Biochemist: This site on the STAS/SEC14 domain-containing protein from Asticcacaulis mixes nonpolar side chains with acidic and basic ones. How does a nanobody cover such a surface without stranding charges away from water?

The target sequence is: MPRPLRLSHLIDTDNNLLIVTARGDYTSEGFVDALIDLYQKIEKPWLYDRILDMRSAQGVVELSDLMRAAAWLTQAAGTPPPPRRRLALISNDPFDRARLNALGDAFPKAFIQLFDRRDEAIEWLASSQP

The starting nanobody is: QVQLQESGGGLVQAGDSLRLSCAASGRTDSIHKMGWFRQAPGKEREFVAGIVVSDGKKHYADFVKGRFTISRDNVKNTVYLQMNSLKPEDTAVYYCAAHARVEVGGETEYETYWGQGTQVTVSS

Here is the predicted structure of the unmutated complex.
Amino acid sequence: MPRPLRLSHLIDTDNNLLIVTARGDYTSEGFVDALIDLYQKIEKPWLYDRILDMRSAQGVVELSDLMRAAAWLTQAAGTPPPPRRRLALISNDPFDRARLNALGDAFPKAFIQLFDRRDEAIEWLASSQP
Amino acid sequence: QVQLQESGGGLVQAGDSLRLSCAASGRTDSIHKMGWFRQAPGKEREFVAGIVVSDGKKHYADFVKGRFTISRDNVKNTVYLQMNSLKPEDTAVYYCAAHARVEVGGETEYETYWGQGTQVTVSS
Repeated sequence: MPRPLRLSHLIDTDNNLLIVTARGDYTSEGFVDALIDLYQKIEKPWLYDRILDMRSAQGVVELSDLMRAAAWLTQAAGTPPPPRRRLALISNDPFDRARLNALGDAFPKAFIQLFDRRDEAIEWLASSQP
Repeated sequence: QVQLQESGGGLVQAGDSLRLSCAASGRTDSIHKMGWFRQAPGKEREFVAGIVVSDGKKHYADFVKGRFTISRDNVKNTVYLQMNSLKPEDTAVYYCAAHARVEVGGETEYETYWGQGTQVTVSS
């Protein structure tokens, strides 16, 4: 039985992070629609590195829909466009990792990565950008 | 809360076919994804094939190259891996996996359940 998707967020200004936690069942398009709705409630969301914690949610998120959310942030930021910020996905679903890994060079590894644990994601986001 | 039982492994020659089966029991209505991973000695476990329960969409690792086919019997809660044109490098323990909803202390979480594995050995 599907559960309604719910997103909550926390802003960690000390580390320049926007942390989004997802719960419930989602489609790829529905998840990104909800994510964009959340961004509209946040002042200048494009200035943060972002963590999406998906461990309490179930669905499939496609790269093309993630890119739609990234495009929304770029358009909302306006001119001049800000430097691209990174996105860390937290998932314990080995099928998600396998599916995204199969994209090879089409997957923008410099800007989007998957992690099993939040501390791994924070460590990556604290490291130097390529 | 989900138990997985693989069967169908064995010793075959290069070029042969095998069909692996994985029967799920327990809270099978909680399963959202099922599939196959494999692990050769000294290597990390790697993805082979998966199926999304809700829409039947299938995904394969690049090394499969059309040789393996995943399918699912929704009534029996069983997934199959048809392996054709087997090569010695396909030698591994094949594990069934299911990603499923679980409730812990009134909270909904998701976990991956693994079978015990079935050995596939392909001789030259």

Structural biologist: We can compare variants with the parent sequence, meaning the best design so far. All structures and binding effects here are computed, and none is measured. Numbering runs sequentially along each chain, without an antibody scheme.

Biochemist: Take binder Gly35 to Asn, Arg101 to Leu and Glu107 to Ile. The original residues only graze target Phe95, Arg3 and Arg23, respectively.

Structural biologist: Predicted affinity is far lower. The variant has no reliable placement on the target, so contacts cannot explain why.

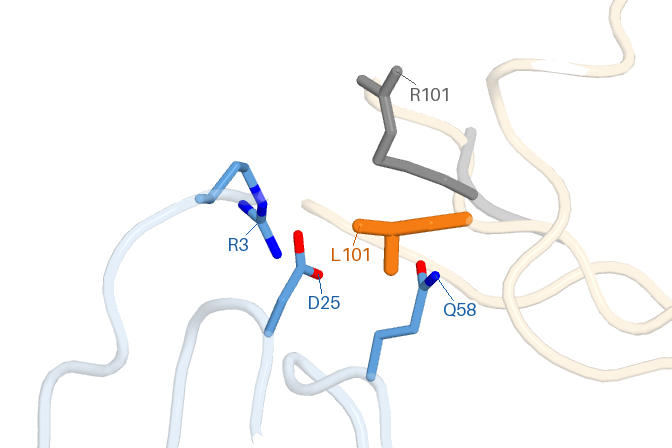
Arg101 to Leu is shown with the old side chain gray, the new one orange, and target Arg3, Asp25 and Gln58 blue. Throughout, dashed lines are the polar contacts of just the one model drawn; some don't hold up in repeat predictions, and the text doesn't count them.

Biochemist: What about His32 to Lys in CDR1, with Thr108 to Glu and Glu109 to Asp in CDR3? His32 rests against target Gln58, Thr108 meets target Arg3, and Glu109 brushes target Arg55 and Ser56.

Structural biologist: This is predicted to bind more tightly and becomes the parent sequence. Glu108 forms a salt bridge with target Arg6 and a backbone hydrogen bond to target Ser56, while binder Glu107 pairs with target Arg23. Acid probably suits this basic patch, though no change is isolated.

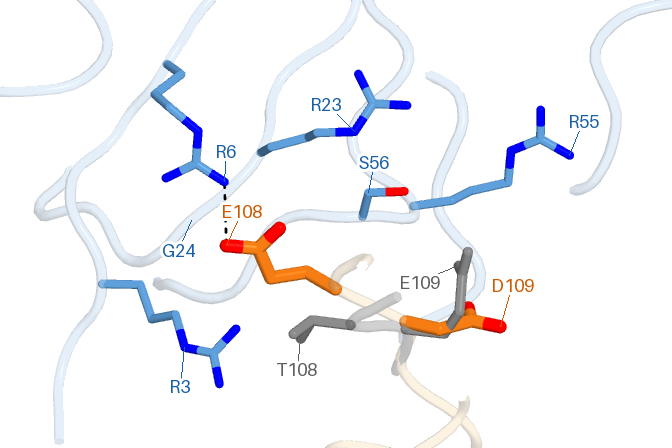
Thr108 to Glu and Glu109 to Asp are shown with target Arg3, Arg6, Arg23 and Ser56.

Biochemist: And Lys32 to Gln, His59 to Trp and Ala97 to Phe? These positions contact target Gln58, Arg99 and Phe95, respectively.

Structural biologist: The calculation strongly disfavors it. Both new rings reach target Phe95, but binder Phe37 and His99 lose it, suggesting that added bulk displaces existing packing.

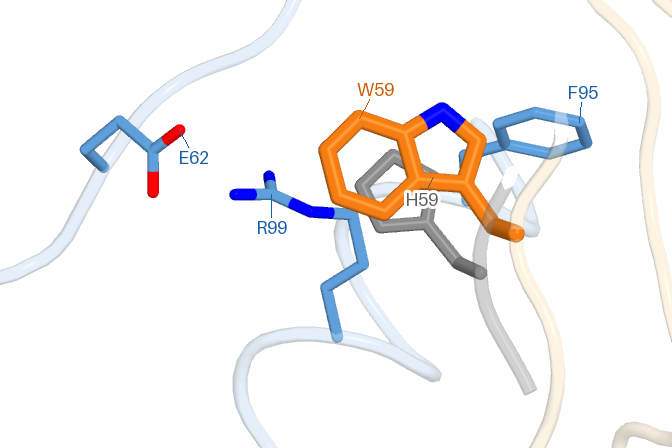
His59 to Trp is shown with target Glu62, Phe95 and Arg99.

Biochemist: Consider Lys32 to Ala, His99 to Arg and Glu108 to Thr. Lys32 touches target Gln58, His99 lies against target Asn92, Asp93 and Phe95, and Glu108 pairs with target Arg6.

Structural biologist: It is predicted to bind more weakly. The new arginine pairs with target Asp93, but the bridges to target Arg6 and Arg23 disappear, as does binder Tyr110's backbone hydrogen bond to target Asn92. Those losses may outweigh the gain.

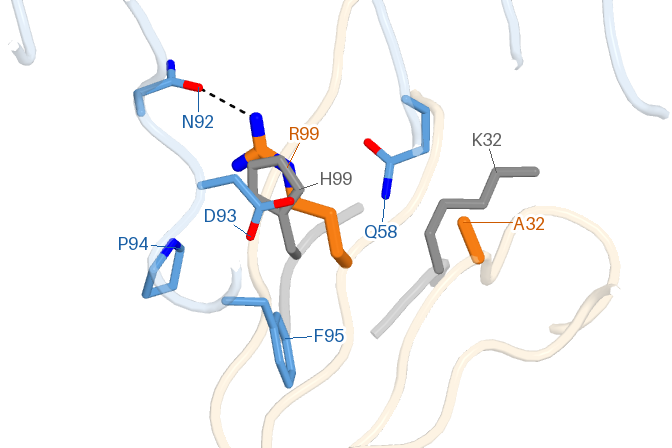
His99 to Arg and Lys32 to Ala are shown with target Gln58, Asn92, Asp93 and Phe95.

Biochemist: Suppose His99 to Arg comes with Val52 to Thr and Lys57 to Arg. In CDR2, Val52 grazes target Val60 and Lys57 has no stable partner.

Structural biologist: That is computed to be unfavorable. The arginines bridge to target Asp93 and Glu62, yet binder Tyr110 again loses its bond to target Asn92. Arginine at binder position 99 may shift CDR3.

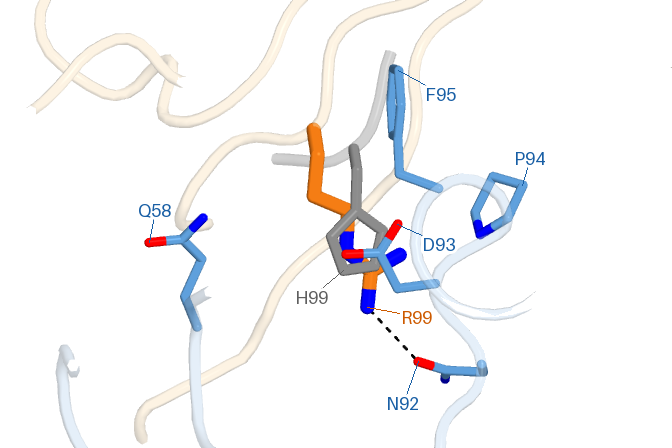
His99 to Arg is shown with target Asn92, Asp93 and Phe95.

Biochemist: How about Lys32 to Ser, Met34 to Ile and Gly50 to Glu? Lys32 meets target Gln58, and the others skim target Phe95.

Structural biologist: Predicted affinity is lower. Ser32 hydrogen-bonds to target Gln58 and Glu50 pairs with target Arg99, but contacts with target Asn92 and Asp93 are lost. The new interactions may come at their neighbors' expense.

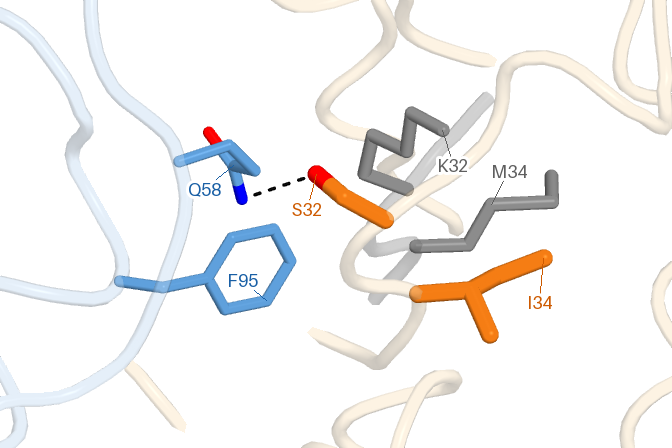
Lys32 to Ser and Met34 to Ile are shown with target Gln58 and Phe95.

Biochemist: Now Lys33 to Leu, Tyr110 to Phe and Thr112 to Arg. Lys33 bridges target Asp93 and Asp96 and hydrogen-bonds to the target's Gly59 backbone. Tyr110 lies along target Ser56 through Gln58, and Thr112 against target Pro94.

Structural biologist: These are predicted to impair binding severely, and no dependable complex emerges. Leaving two target carboxylates without their lysine is one plausible cost.

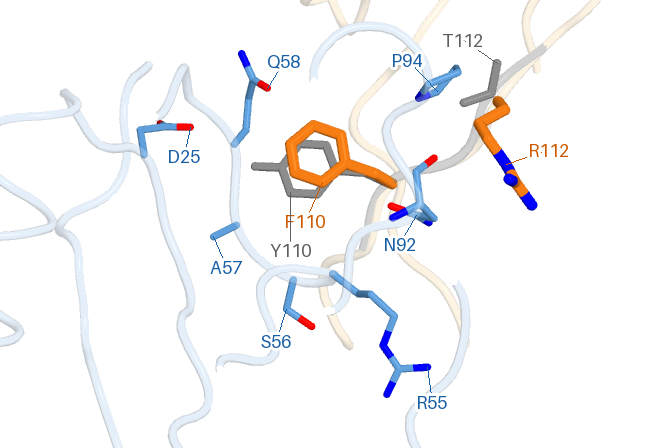
Tyr110 to Phe and Thr112 to Arg are overlaid on the parent's pose, with target Ser56, Gln58 and Pro94.

Biochemist: What of His59 to Gln, Arg101 to Tyr and Tyr110 to Gly? His59 touches target Arg99, Arg101 sits near the like charge of target Arg3, and Tyr110 covers that same stretch.

Structural biologist: The calculation disfavors it. Tyr101 now covers target Ser56 through Gln58, while Gly110 makes only backbone hydrogen bonds. The relocated ring seems an incomplete substitute.

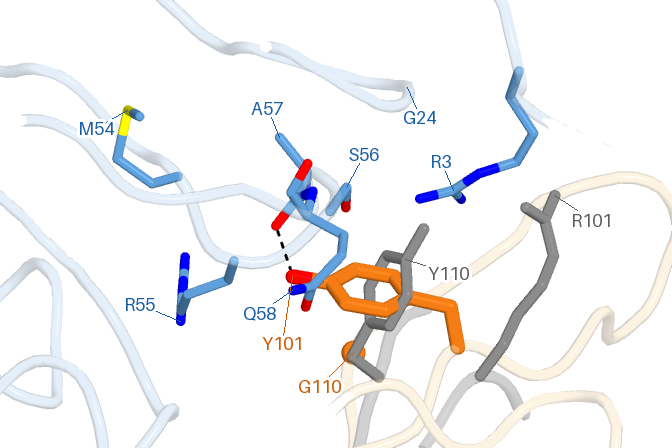
Tyr110 to Gly and Arg101 to Tyr are shown with target Arg3, Ser56, Ala57 and Gln58.

Biochemist: And Glu107 to Tyr, Glu108 to Trp and Asp109 to Trp? The glutamates pair with target Arg23 and Arg6, while Asp109 brushes target Arg55.

Structural biologist: This is predicted to bind more weakly. Trp108 leans on target Arg3 and Arg23, but the other rings find no lasting partner. That packing probably cannot repay the lost salt bridges.

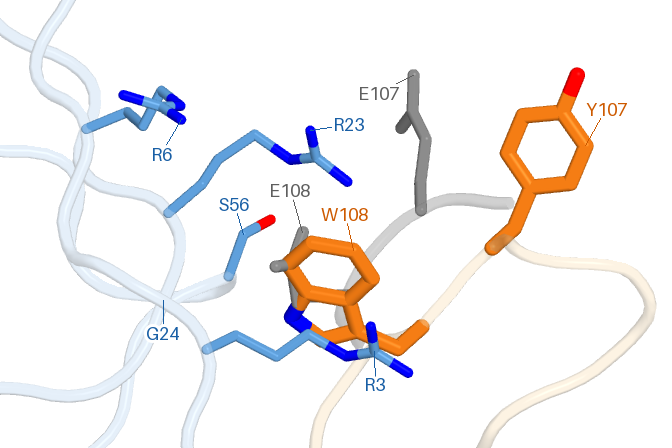
Glu108 to Trp and Glu107 to Tyr are shown with target Arg3, Arg6 and Arg23.

Biochemist: Take Lys32 to Tyr, His99 to Asn and Tyr110 to Ile. Lys32 and Tyr110 share target Gln58, and His99 contacts target Asn92, Asp93 and Phe95.

Structural biologist: Predicted affinity is much lower. Tyr32 reaches target Gly59 and Asn99 hydrogen-bonds to target Asp93, but Ile110 loses target Ser56, Ala57 and Asn92. The smaller CDR3 side chains likely cover this surface poorly.

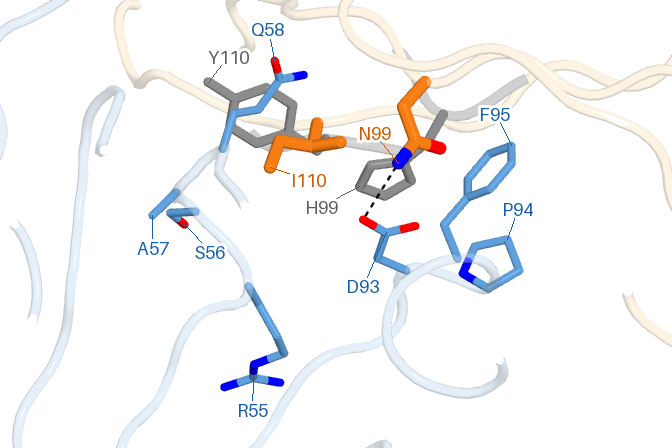
Tyr110 to Ile and His99 to Asn are shown with target Ser56, Gln58, Asp93 and Phe95.

Biochemist: What happens with Gly35 to Arg, Tyr110 to Phe and Thr112 to Pro? They adjoin target Phe95, Ser56 through Gln58, and Pro94, respectively.

Structural biologist: The combination is computed to be highly unfavorable. Its binding geometry is uncertain, so crowding by arginine or backbone strain from proline remains conjecture.

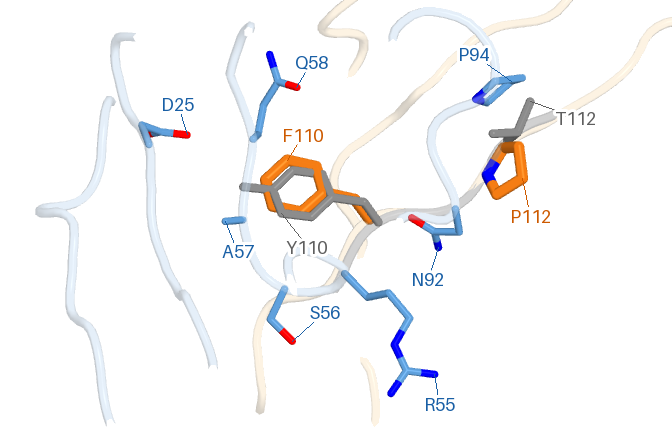
Tyr110 to Phe and Thr112 to Pro are overlaid on the parent's pose, with target Ser56, Gln58 and Pro94.

Biochemist: And Lys33 to Arg, Gly35 to Ala and Tyr110 to Asn? Lys33 holds target Asp93 and Asp96, Gly35 grazes target Phe95, and Tyr110 lines the target's Ser56 loop.

Structural biologist: It is predicted to bind far more weakly. Asn110 gains hydrogen bonds, but Arg33 misses target Asp96, and binder Phe37, Ala97 and His99 all release target Phe95. Polar groups must shed water to bond, so they may compensate poorly for lost packing.

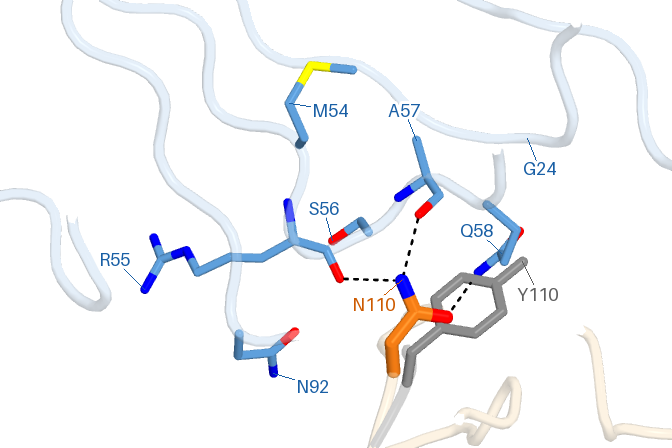
Tyr110 to Asn is shown with target Arg55, Ala57, Gln58 and Asn92.

Biochemist: Consider Ala97 to Trp, His99 to Tyr and Glu108 to Asp. The first two touch target Phe95, and Glu108 reaches target Arg6.

Structural biologist: These are predicted to impair binding. Trp97 contacts target Pro94 and Phe95, but binder Phe37 and Tyr99 lose that ring, again suggesting crowding. The shorter Asp108 pairs with target Arg3 instead of Arg6.

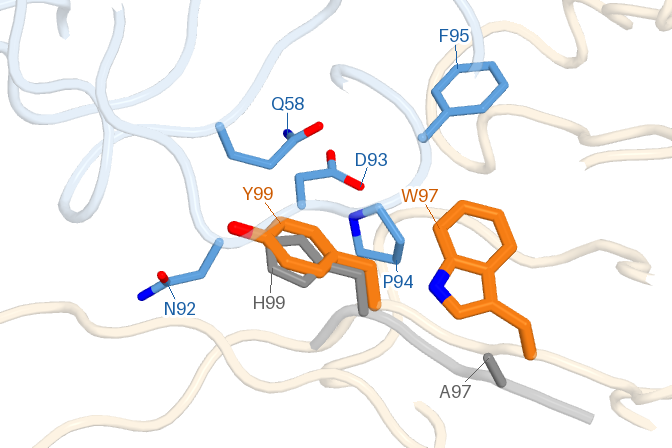
His99 to Tyr and Ala97 to Trp are shown with target Asp93, Pro94 and Phe95.

Biochemist: How about Lys32 to Glu, Arg101 to Phe and Glu107 to Leu? Their present target partners are Gln58, Arg3 and Arg23.

Structural biologist: Predicted affinity is lower. Phe101 removes a like-charge pairing, but Glu32, while bonding to target Gln58, creates another with target Asp25. Leu107 also gives up a salt bridge, so the electrostatic balance probably worsens.

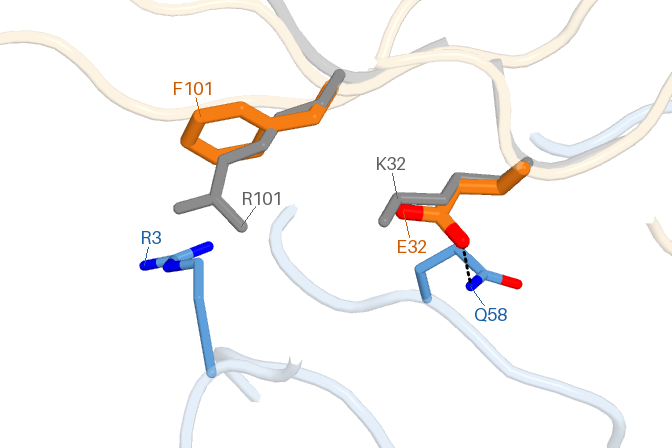
Lys32 to Glu and Arg101 to Phe are shown with target Arg3 and Gln58.

Biochemist: Then Gly35 to Gln, Arg101 to Asn and Thr112 to Lys? Gly35 skims target Phe95, and the others meet target Arg3 and Pro94.

Structural biologist: This is strongly disfavored by the calculation. Without a trustworthy arrangement of the two chains, the cause stays open.

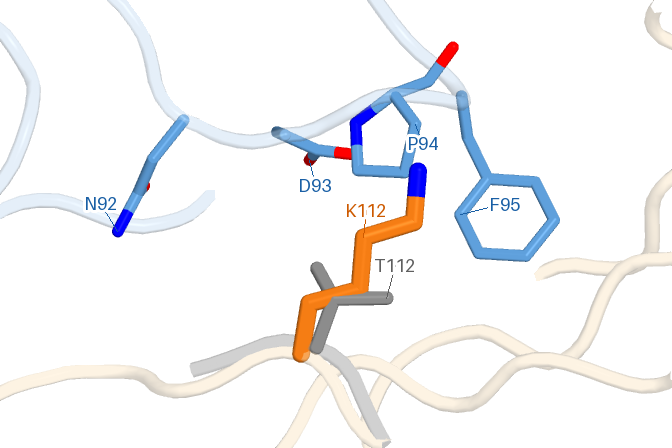
Thr112 to Lys is overlaid on the parent's pose, with target Asp93, Pro94 and Phe95.

Biochemist: What about Lys32 to Gly, Gly35 to Pro and Gly50 to Asp? Lys32 rests on target Gln58, and both glycines lightly touch target Phe95.

Structural biologist: Predicted affinity is higher, and this becomes the parent sequence. Pro35 sits against target Phe95 and Asp50 forms a salt bridge with target Arg99. Gly32 nearly releases target Gln58, while binder Lys33 shifts its packing toward target Gly59 and Val60. Compact side chains may fill spare room here, though the credit belongs to the set.

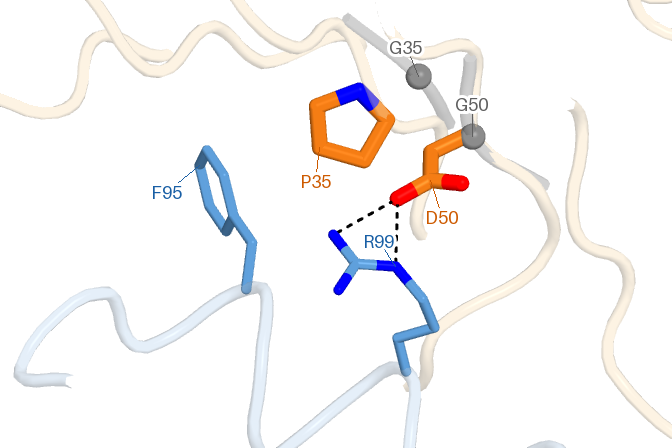
Gly50 to Asp and Gly35 to Pro are shown with target Phe95 and Arg99, with the old binder overlaid on the new pose.

Biochemist: Take Asp29 to Tyr, Ala98 to Ile and Glu108 to Leu. The first two graze target Met1 and Phe95, while Glu108 contacts target Arg3, Ser56 and Arg6.

Structural biologist: It is predicted to bind much more weakly. Neither Tyr29 nor Leu108 holds a contact, Ile98 stays marginal, and binder Lys33 loses target Gly59. That loss and the missing bridge to target Arg6 probably contribute.

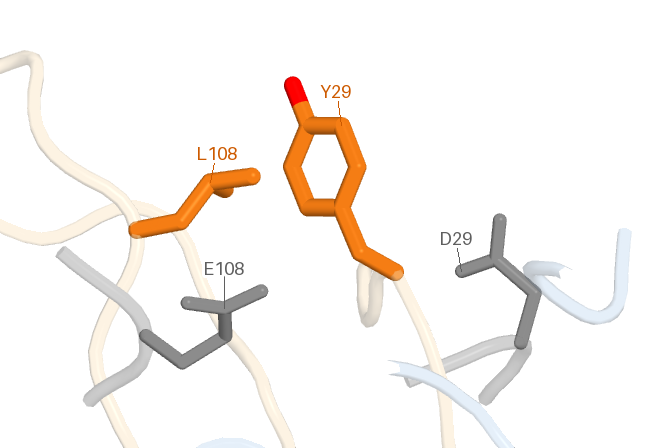
Glu108 to Leu and Asp29 to Tyr are shown with the old binder overlaid on the new pose and no target residue near enough to draw.

Biochemist: And Gly32 to Leu, Arg101 to Ser and Tyr110 to Phe? Gly32 brushes target Gln58. Arg101 now bonds to target Met1 and Asp25, and Tyr110 to the target's Ser56 backbone.

Structural biologist: This is computed to be very unfavorable. Leu32 meets target Gln58, but Ser101 disengages, Phe110 scarcely reaches the target, and binder Lys33 loses target Gly59 and Val60. The arginine and the tyrosine hydroxyl may help anchor CDR3.

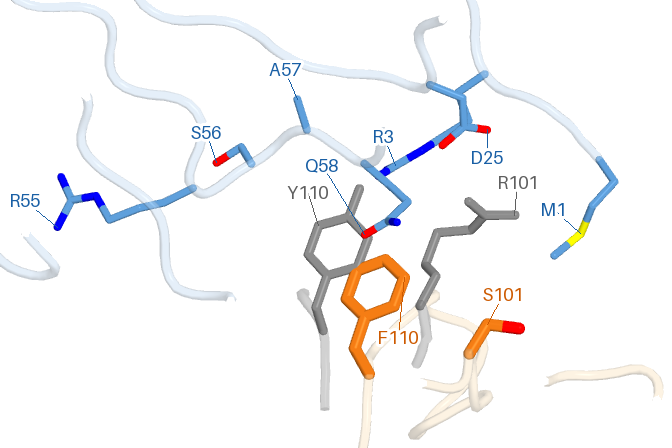
Tyr110 to Phe and Arg101 to Ser are shown with target Met1, Asp25, Ser56 and Gln58.

Biochemist: Which design comes out best overall?

Structural biologist: The one carrying His32 to Gly, Gly35 to Pro, Gly50 to Asp, Thr108 to Glu and Glu109 to Asp relative to the start. Its predicted affinity is far higher than the starting nanobody's, and its interface is modelled with confidence.

Its sequence is: QVQLQESGGGLVQAGDSLRLSCAASGRTDSIGKMPWFRQAPGKEREFVADIVVSDGKKHYADFVKGRFTISRDNVKNTVYLQMNSLKPEDTAVYYCAAHARVEVGGEEDYETYWGQGTQVTVSS

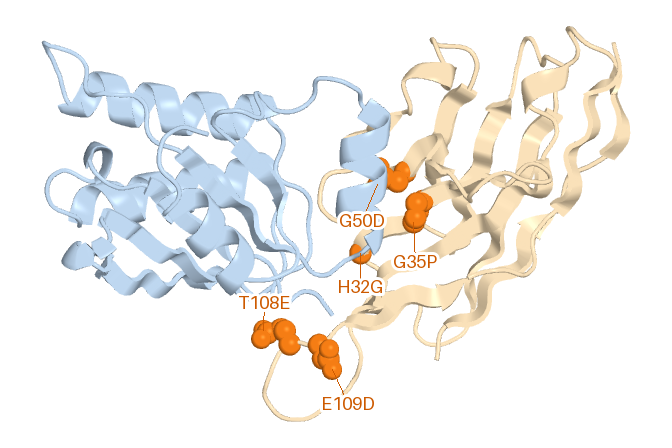
The final complex is shown with the target pale blue, the binder pale orange, and side chains that differ from the start as orange spheres.

Biochemist: So what does this target want from a binder?

Structural biologist: The predictions favor a close nonpolar fit around target Phe95, made from compact Pro35 and Ala97 together with binder Phe37, His99, Thr112 and Trp114. Around it they favor matched charges: binder Lys33 with target Asp93 and Asp96, Asp50 with target Arg99, Arg101 with target Asp25, and Glu108 with target Arg6. Binder Tyr110 supplies both a ring and a hydrogen bond along target Ser56 through Gln58.

They disfavor variants with aromatics at binder position 97, larger polar residues at 35, hydrophobic replacements for the CDR3 acids at 107 to 109, or substitutes for Lys33, His99, Tyr110 or Thr112. Because the changes come in groups, each preference is an inference. Across these predictions, a new salt bridge or hydrogen bond is seldom enough when established contacts are lost.